Substitutions in an antibody Fv modelled against the protease Prp

The target is the ribosomal processing cysteine protease Prp from Aerococcaceae, or possibly one domain of it: MIKIKGQVDTKGAIRQLELSGHAGAGEYGEDIVCAAVSSQVISVENSLERLVGLPYDVQVDEVAGGYLKLTVPACSNKQQEHDAQVLLRHLVYALEVLADNYPEFIHLKINQAK

The starting Fv, with VH and VL each numbered sequentially, is: VH: EVQLVESGGGLIQPGGSLRLSCVVSGFDIDLFSLSWIRQAPGKGLEWVSVITFYPITKYADSVKGRFTISRDSSQNTLYLQMNSLRAEDTAVYYCARINDDRDAWGQGTLVTVSS VL: DIQMTQSPSPLSASVGDRVTITCQASQDVFGSLNWYQQKPGKAPKLLIHDADSLQAGVPSRFSGSGSGTDFTFTISSLQPEDIATYYCQQSNPSFFTFGGGTKVEIK

Computed backbone of the complex, before any changes:
Amino acid sequence: MIKIKGQVDTKGAIRQLELSGHAGAGEYGEDIVCAAVSSQVISVENSLERLVGLPYDVQVDEVAGGYLKLTVPACSNKQQEHDAQVLLRHLVYALEVLADNYPEFIHLKINQAK
Amino acid sequence: EVQLVESGGGLIQPGGSLRLSCVVSGFDIDLFSLSWIRQAPGKGLEWVSVITFYPITKYADSVKGRFTISRDSSQNTLYLQMNSLRAEDTAVYYCARINDDRDAWGQGTLVTVSS
Amino acid sequence: DIQMTQSPSPLSASVGDRVTITCQASQDVFGSLNWYQQKPGKAPKLLIHDADSLQAGVPSRFSGSGSGTDFTFTISSLQPEDIATYYCQQSNPSFFTFGGGTKVEIK
């Protein structure tokens, strides 16, 4: 089972995405779901770096491979900030579609700033 | 003080259209996900639609293709456009901020679909 | 679709009784389950979020428990003001689903 947690700042910007629960993910059906989630996350990570030029911080659990945390800081350049948020909103949308299609394997929660 | 106030309910014939409004105060409409929930007379609660803060719209299967949720940030107002109305759409419609410890509901507006 | 089944559907009890309402989801909801109280002519009021977290200002006689697909809502000592219909609601991120409701009445 994959748990996905998103964090949104007080201005409505997506700042963090945390994924966990890939440990032991060699079972049939779960492999396909893990690959779909990883493909979406990797695509957006690469686009943030190569297309937007935005620094980000990624944490990966090397032992189990069941943890990833993407942190994207606010950017003072207005165009970079806009482009990054389009990519991050796309990522959340893609992950929601996956959670809708695989509700027994994916749990998504987005926390709004208080 | 957080307040949500629905309006725009009324009597309409089957096949007709109606737009509901929910004016919110005490919070910025763009920073929270907002939902429409309905309750037919003497029946239970049914979720209808949500617009999320980032934003994405979702709909119950019973209303997909007929209802559209939207918001106007400048007026701090949530909308539900209801088209091709059916008798089974008759209900009190609530707008709600369903948000863990910051839950808030309006008082509802009645929509009656009858010949 | 996630379906929520509440029982009992109507419930009659005496003041001071322990009242128990159960809610069963058609699939795991990962603890994202809320309990609402609705009095006639009023909007629903959230009592418990995330299965067991009591809302501020809600009396301690109300409690919730459970995990997976099976959840329980309890009123430890029924009071006259607790006459209402109670709904469970799953809040897993795809969409919301309400249970059919349990109307609690005084004998």

All structures and binding outcomes here are computed predictions, and none has been checked by experiment.

In the first round, consider VH Phe53Tyr with VL Pro93Ser, a pair that tends to worsen predicted binding. The substitutions add a hydroxyl to a ring in CDR-H2 and free the backbone of CDR-L3. Neither the starting design nor the variant docks reliably, so no contact explains the result. The starting design remains the template, the best design so far.

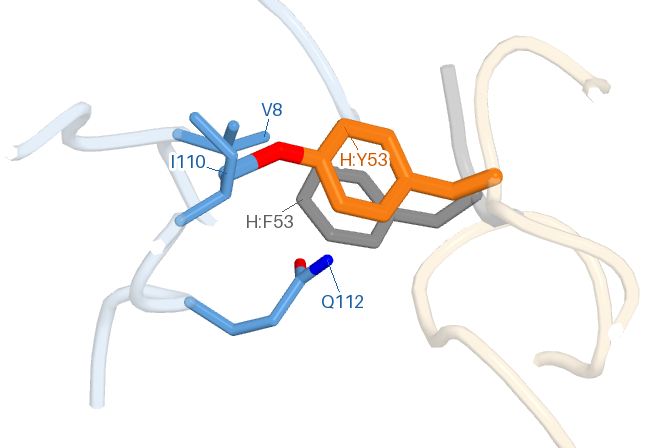
VH Phe53Tyr near target Val8, Ile110 and Gln112, with the old side chain gray, the new one orange and target residues blue. Dashes in these pictures mark polar contacts in a single prediction; the description keeps to bonds found in a majority of the models.

In round two, the VH Leu31Phe variant underperforms the template in predicted binding. An aromatic ring replaces a branched aliphatic group in CDR-H1, but the placement on the target stays uncertain and offers no explanation.

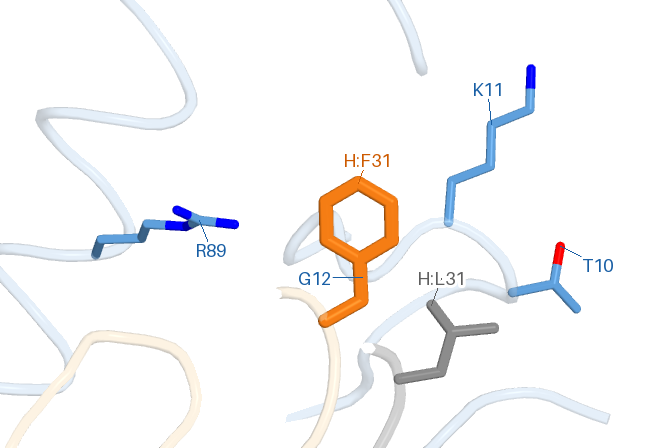
VH Leu31Phe with target Thr10, Lys11, Gly12 and Arg89.

Round three combines VH Lys58Arg and VH Arg102Phe, and predicted affinity diminishes. The first keeps a positive charge in CDR-H2, while the second removes one from CDR-H3. Without a dependable model of the complex, neither can be singled out.

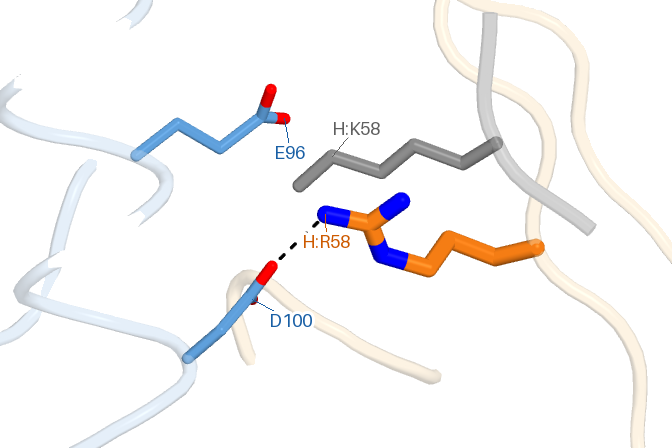
VH Lys58Arg with target Glu96 and Asp100.

Round four sets VH Phe32Met with VH Pro55Ala against the template, and the better predicted binder is the template. Both substitutions trade rings for more flexible residues, in CDR-H1 and CDR-H2 respectively. The binding mode is still unresolved.

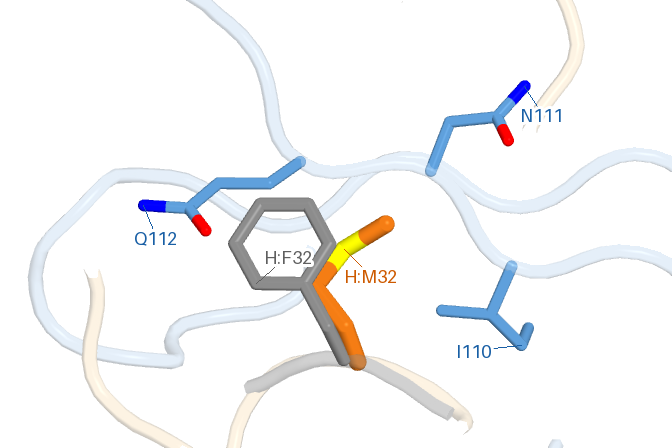
VH Phe32Met with target Ile110, Asn111 and Gln112, the old binder superposed on the new pose.

For round five, consider VH Asp101Asn with VL Ser32Gln, which tends to weaken modelled binding. CDR-H3 loses a negative charge and CDR-L1 gains a longer polar side chain, but there are no trustworthy contacts to compare.

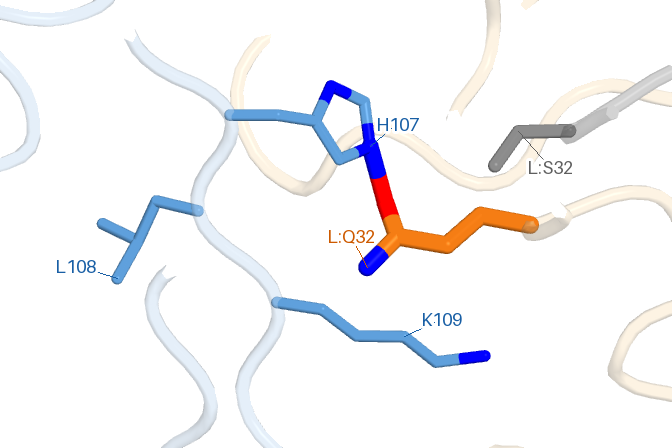
VL Ser32Gln with target His107, Leu108 and Lys109.

The round six variant, VH Phe32Val with VL Asp50Gly, falls short of the template in computed binding. It shrinks a hydrophobic side chain in CDR-H1 and deletes a carboxylate from CDR-L2. The Fv again finds no convincing orientation.

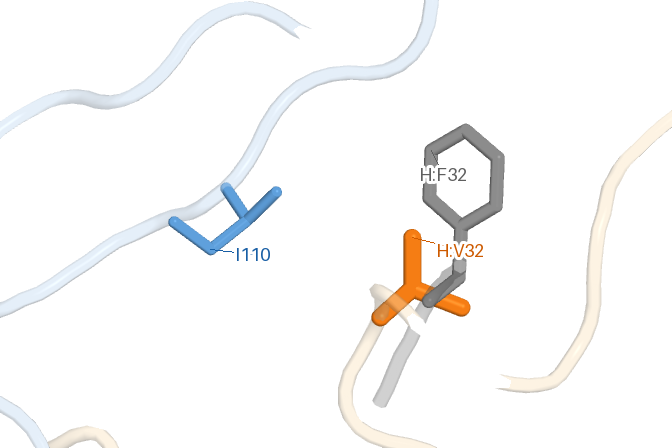
VH Phe32Val with target Ile110, the old binder superposed on the new pose.

With VL Asp50Trp in round seven, predicted affinity drops. This time a bulky indole replaces the CDR-L2 carboxylate. Neither glycine nor tryptophan has helped here, though the models are too uncertain to say why.

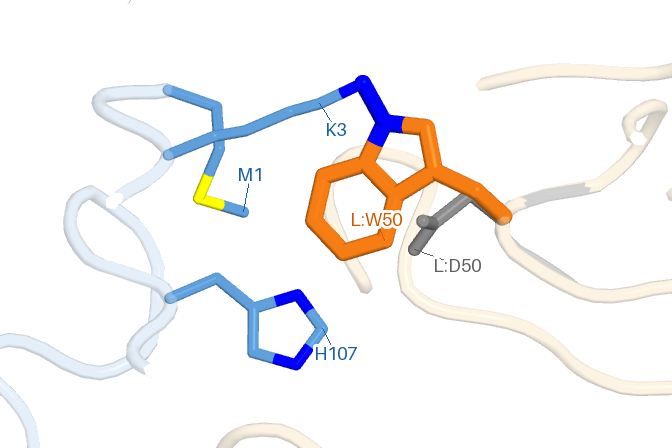
VL Asp50Trp with target Met1, Lys3 and His107, the old binder superposed on the new pose.

Round eight compares the template with VL Pro93Thr, and the better predicted binder is the variant. The Fv now takes a defined position on the target. VL Thr93, in CDR-L3, only grazes target Asp100, which seems too little to account for the gain. Replacing proline also supplies a backbone NH and relaxes the loop, and this may let CDR-L3 settle against the target. That freedom is evidently not enough in every setting, since serine here fared worse alongside VH Tyr53 in round one. The threonine variant becomes the template.

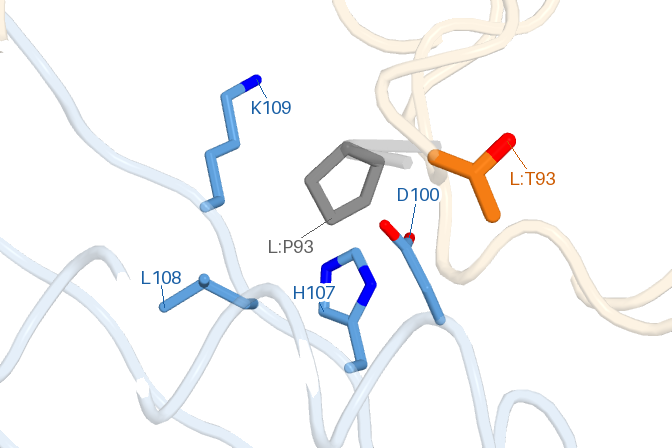
VL Pro93Thr with target Asp100, His107, Leu108 and Lys109.

For round nine, consider VH Asp100Gln with VH Arg102Gln, which greatly worsens predicted binding. In the template these CDR-H3 residues hold the target's C-terminal stretch. VH Asp100 forms a salt bridge with target Lys109, while VH Arg102 lies against target Gln112 and hydrogen bonds to the backbone of Gln112 and Ala113. With two neutral amides in their place, the complex loses its defined pose. At least one of the charged residues probably anchors it, but the pair cannot be separated. The template is kept.

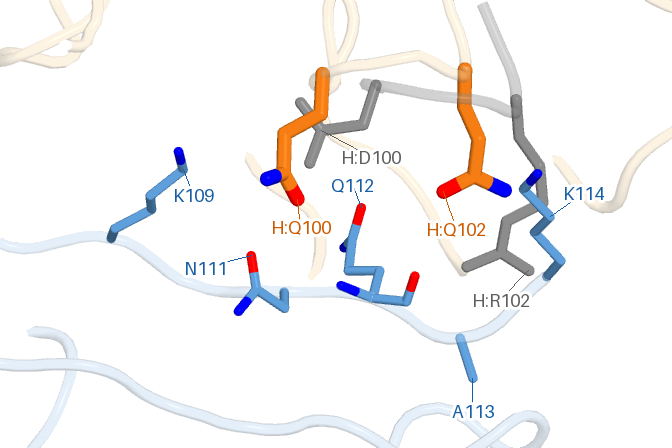
VH Asp100Gln and VH Arg102Gln with target Lys109, Asn111, Gln112, Ala113 and Lys114.

In round ten, the variant with VL Phe30Asp and VL Thr93Ser outperforms the template in predicted binding. VL Phe30, in CDR-L1, rested on target Met1 and His107. The aspartate keeps the His107 contact, lies against target Lys3 and forms salt bridges with Lys3 and Lys5, a natural match for this basic face of the target's strands.

VL Ser93, a methyl group smaller than threonine, hydrogen bonds to target Asp100 and to both the side chain and backbone of Glu96. It also nestles against target Leu108 and pairs with it backbone to backbone. Nearby, VL Asn92 exchanges a hydrogen bond to target His107 for one to the backbone of Ile106, VL Gln27 reaches target Glu104, and VL Asp28 takes up Met1. Better charge matching and a closer CDR-L3 fit may both contribute. Both substitutions enter the template.

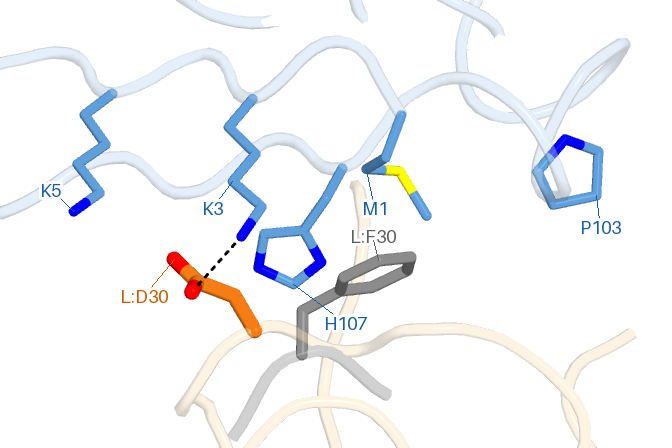
VL Phe30Asp with target Met1, Lys3, Lys5, Pro103 and His107.

Round eleven brings VH Thr52Leu with VH Asn99Asp, and predicted affinity is diminished. VH Thr52 in CDR-H2 had no persistent contact, and leucine merely brushes target Glu96. VH residue 99 in CDR-H3 skims target Gln112 as either amide or acid. The clearer losses are in CDR-L3, where VL Asn92 gives up hydrogen bonds to the backbone of target Ile106 and Leu108, and VL Ser93 its bond to the backbone of Glu96. The pair may disturb how the whole Fv sits, and it is not retained.

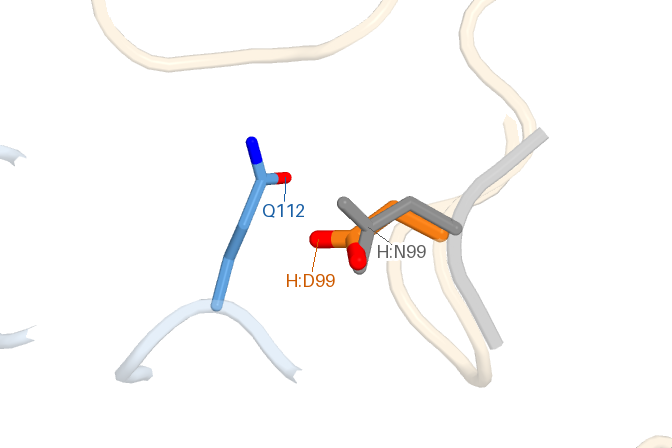
VH Asn99Asp with target Gln112.

Round twelve weighs the template against VH Ile56Arg, and neither is the clearly better predicted binder. The CDR-H2 isoleucine lay on Tyr93 and Glu96 of the target's helix. Arginine keeps both contacts, reaches target Val97 and forms salt bridges with target Glu96 and Asp100. VH Phe53 also gains target Ile14, and VH Tyr54 gains Tyr93. However, VL Gln27 leaves target Glu104, and VL Asn92 and VL Ser93 lose their bonds to the backbone of target Ile106 and Glu96. The gains in VH seem to be offset in VL, and the template stands.

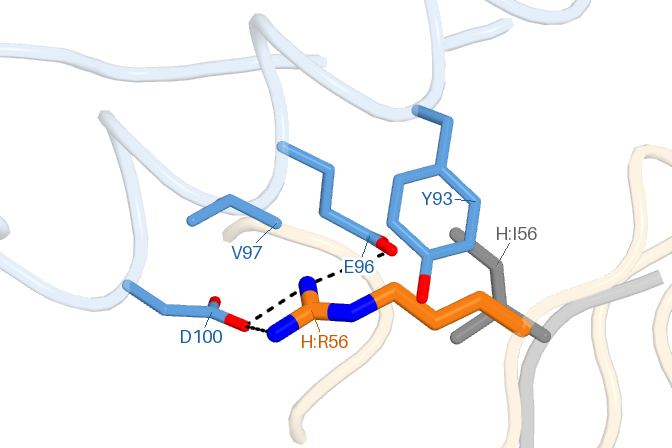
VH Ile56Arg with target Tyr93, Glu96, Val97 and Asp100.

For round thirteen, consider VH Ile56Arg with VH Asp101Glu, which tends to improve predicted binding. The arginine again lies across target Tyr93 and Val97 and pairs with Glu96 and Asp100. In CDR-H3, VH Glu101 preserves the aspartate's salt bridge to target Lys114 and, being one methylene longer, also lies along that lysine. VH Phe53 and VH Tyr54 make the same gains as in round twelve, and VH Lys58 now rests on target Glu96. VH Arg102 loses its bonds to the target backbone and VL Gln27 leaves Glu104, but the CDR-L3 losses do not recur.

Since the arginine alone was neutral, the glutamate appears to tip the balance, although it may need the arginine to do so. Both are carried into the template.

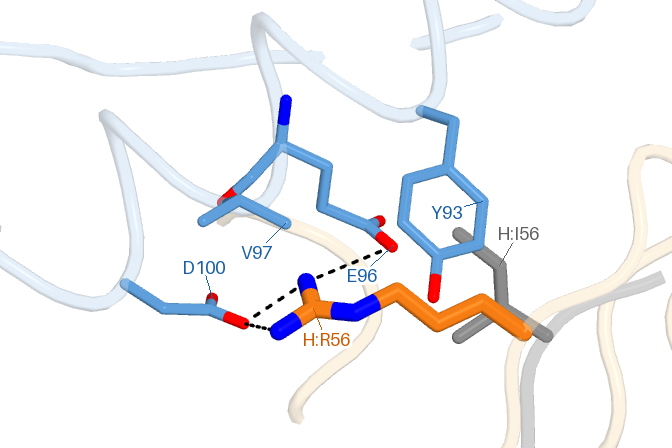
VH Ile56Arg with target Tyr93, Glu96, Val97 and Asp100.

In round fourteen, the VH Thr52Leu variant underperforms the template in modelled binding. Threonine now lightly touches target Glu96, whereas leucine presses against it, and VH Asn99 loses its packing on target Gln112. A larger nonpolar group plausibly crowds a carboxylate already engaged by charged partners. Tested alone, leucine is unfavorable, which agrees with round eleven, and threonine stays.

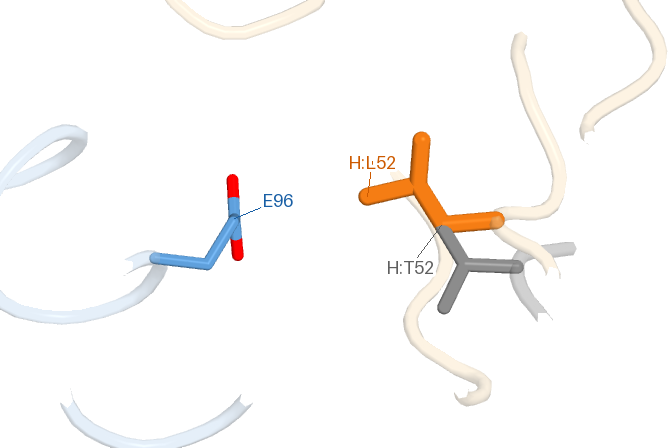
VH Thr52Leu with target Glu96.

With VH Phe53Tyr and VH Asn99Asp in round fifteen, predicted affinity falls steeply. VH Phe53 sits in a hydrophobic patch formed by target Val8, Ile14 and Ile110. Tyrosine keeps the first two and makes a backbone hydrogen bond to target Arg89, but loses Ile110. VH Asp99 only grazes target Gln112, on which the asparagine packed. VH Asp100 and VH Arg102 gain packing on target Lys109 and Lys114, while VL Asp28 leaves Met1. A hydroxyl in a greasy site and an added charge with no evident partner could both be costly. Neither is adopted.

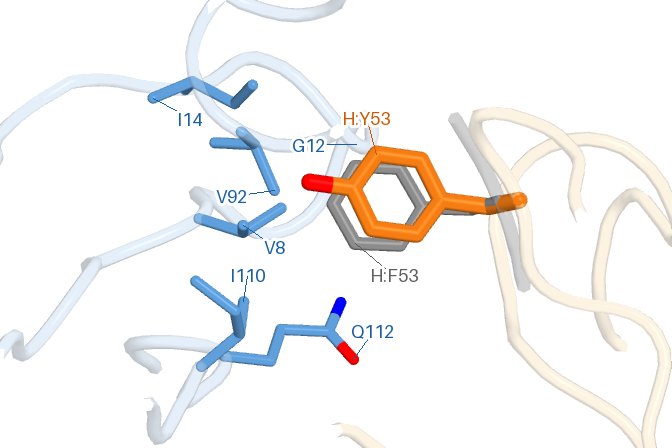
VH Phe53Tyr with target Val8, Gly12, Ile14, Val92, Ile110 and Gln112.

Round sixteen matches the template against VH Phe53Tyr with VL Gly31Asp, and the predicted advantage lies with the template. VL Gly31 in CDR-L1 had no lasting contact. Aspartate there forms a salt bridge with target Lys5, and VL Ser93 picks up a hydrogen bond to target Asp100. Yet VH Tyr53 again keeps target Val8 and Ile14 while losing Ile110. Every variant with this tyrosine has fared worse, which makes it the likelier cause, though it is never tested alone and losing the glycine could also matter. The template is unchanged.

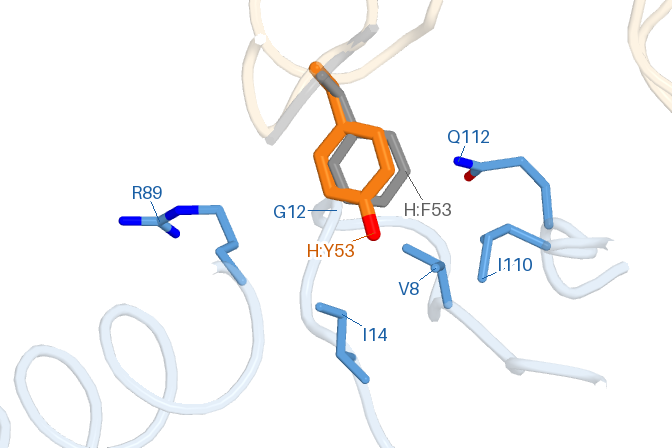
VH Phe53Tyr with target Val8, Gly12, Ile14, Arg89, Ile110 and Gln112.

For round seventeen, consider VH Phe32Trp with VH Asp100Tyr, which tends to worsen computed binding. Tryptophan rests on target Gln112 just as phenylalanine did. Tyrosine lies against target Lys109 and Asn111 but cannot maintain the salt bridge to Lys109. Together with round nine, this suggests that the charge at VH 100 matters more than bulk, although both rounds include a second substitution. The pair is set aside.

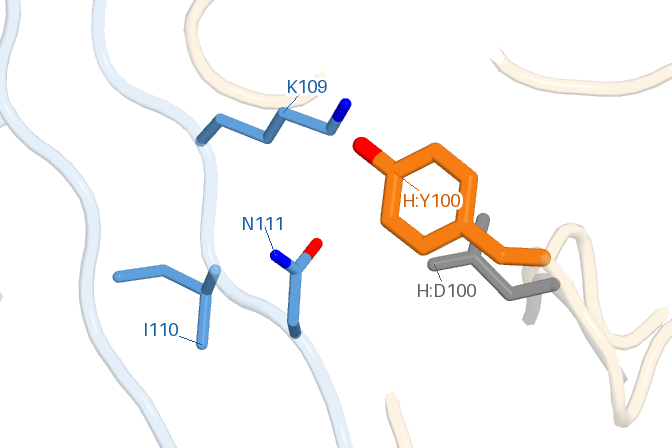
VH Asp100Tyr with target Lys109, Ile110 and Asn111.

In round eighteen, the VH Asn99Met variant parallels the template in predicted binding. Methionine makes only glancing contact with target Gln112, where asparagine packed, and VL Ser32 gains contact with target Lys109. The position seems to tolerate another neutral side chain without profiting from it, so asparagine remains.

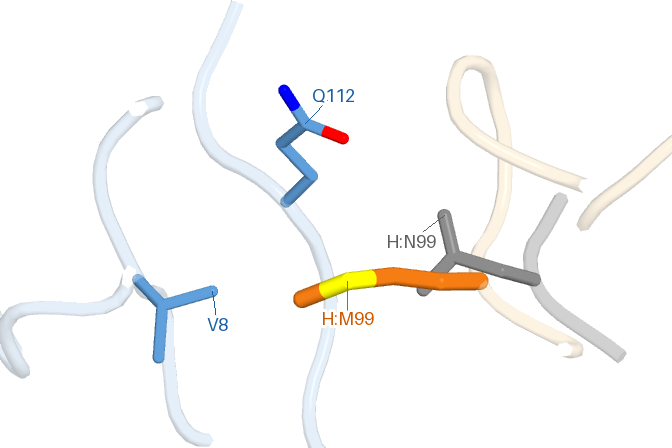
VH Asn99Met with target Val8 and Gln112.

The best design overall is the template from round thirteen, which differs from the start by VH Ile56Arg, VH Asp101Glu, VL Phe30Asp and VL Pro93Ser. It is predicted to bind far better than the starting Fv, with moderate confidence in the interface.

Its sequence is: VH: EVQLVESGGGLIQPGGSLRLSCVVSGFDIDLFSLSWIRQAPGKGLEWVSVITFYPRTKYADSVKGRFTISRDSSQNTLYLQMNSLRAEDTAVYYCARINDERDAWGQGTLVTVSS VL: DIQMTQSPSPLSASVGDRVTITCQASQDVDGSLNWYQQKPGKAPKLLIHDADSLQAGVPSRFSGSGSGTDFTFTISSLQPEDIATYYCQQSNSSFFTFGGGTKVEIK

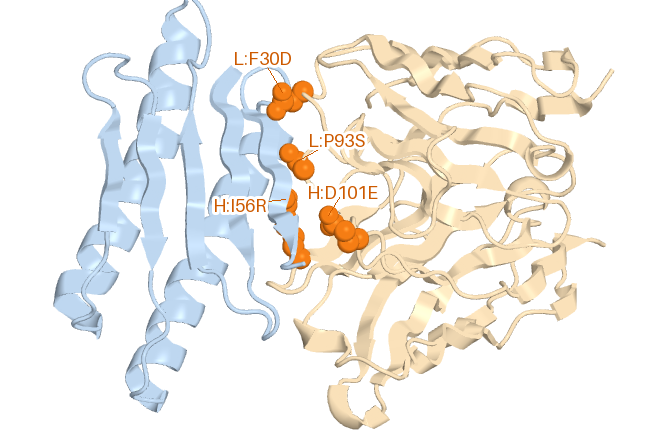
The whole final complex, with the target pale blue, the binder pale orange and the side chains that differ from the start as orange spheres.

Against this target, the predictions favor matched charges around a small hydrophobic contact. The target's lysines call for acidic partners: VL Asp30 for Lys3, VL Asp50 and VH Asp100 for Lys109, and VH Glu101 for Lys114. Its helical Glu96 and Asp100 call for long basic side chains, supplied by VH Arg56 and VH Lys58, with VH Tyr54 lying along the same helix. Target Val8, Ile14 and Ile110 suit the nonpolar ring of VH Phe53, while VH Phe32 and VH Asn99 rest on target Gln112. Along the target strand bearing His107 and Leu108, the models favor small polar residues. VL Ser32 and VL Asn92 hydrogen bond to His107, and VL Ser93 pairs its backbone with Leu108.

The predictions argue against proline at VL 93 and leucine at VH 52. Less directly, since these changes came in pairs, they disfavor tyrosine at VH 53, aspartate at VH 99 and removal of the charge at VH 100. A new salt bridge does not by itself ensure a predicted gain, and it appears most useful when the hydrophobic packing and the CDR-L3 backbone bonds survive alongside it.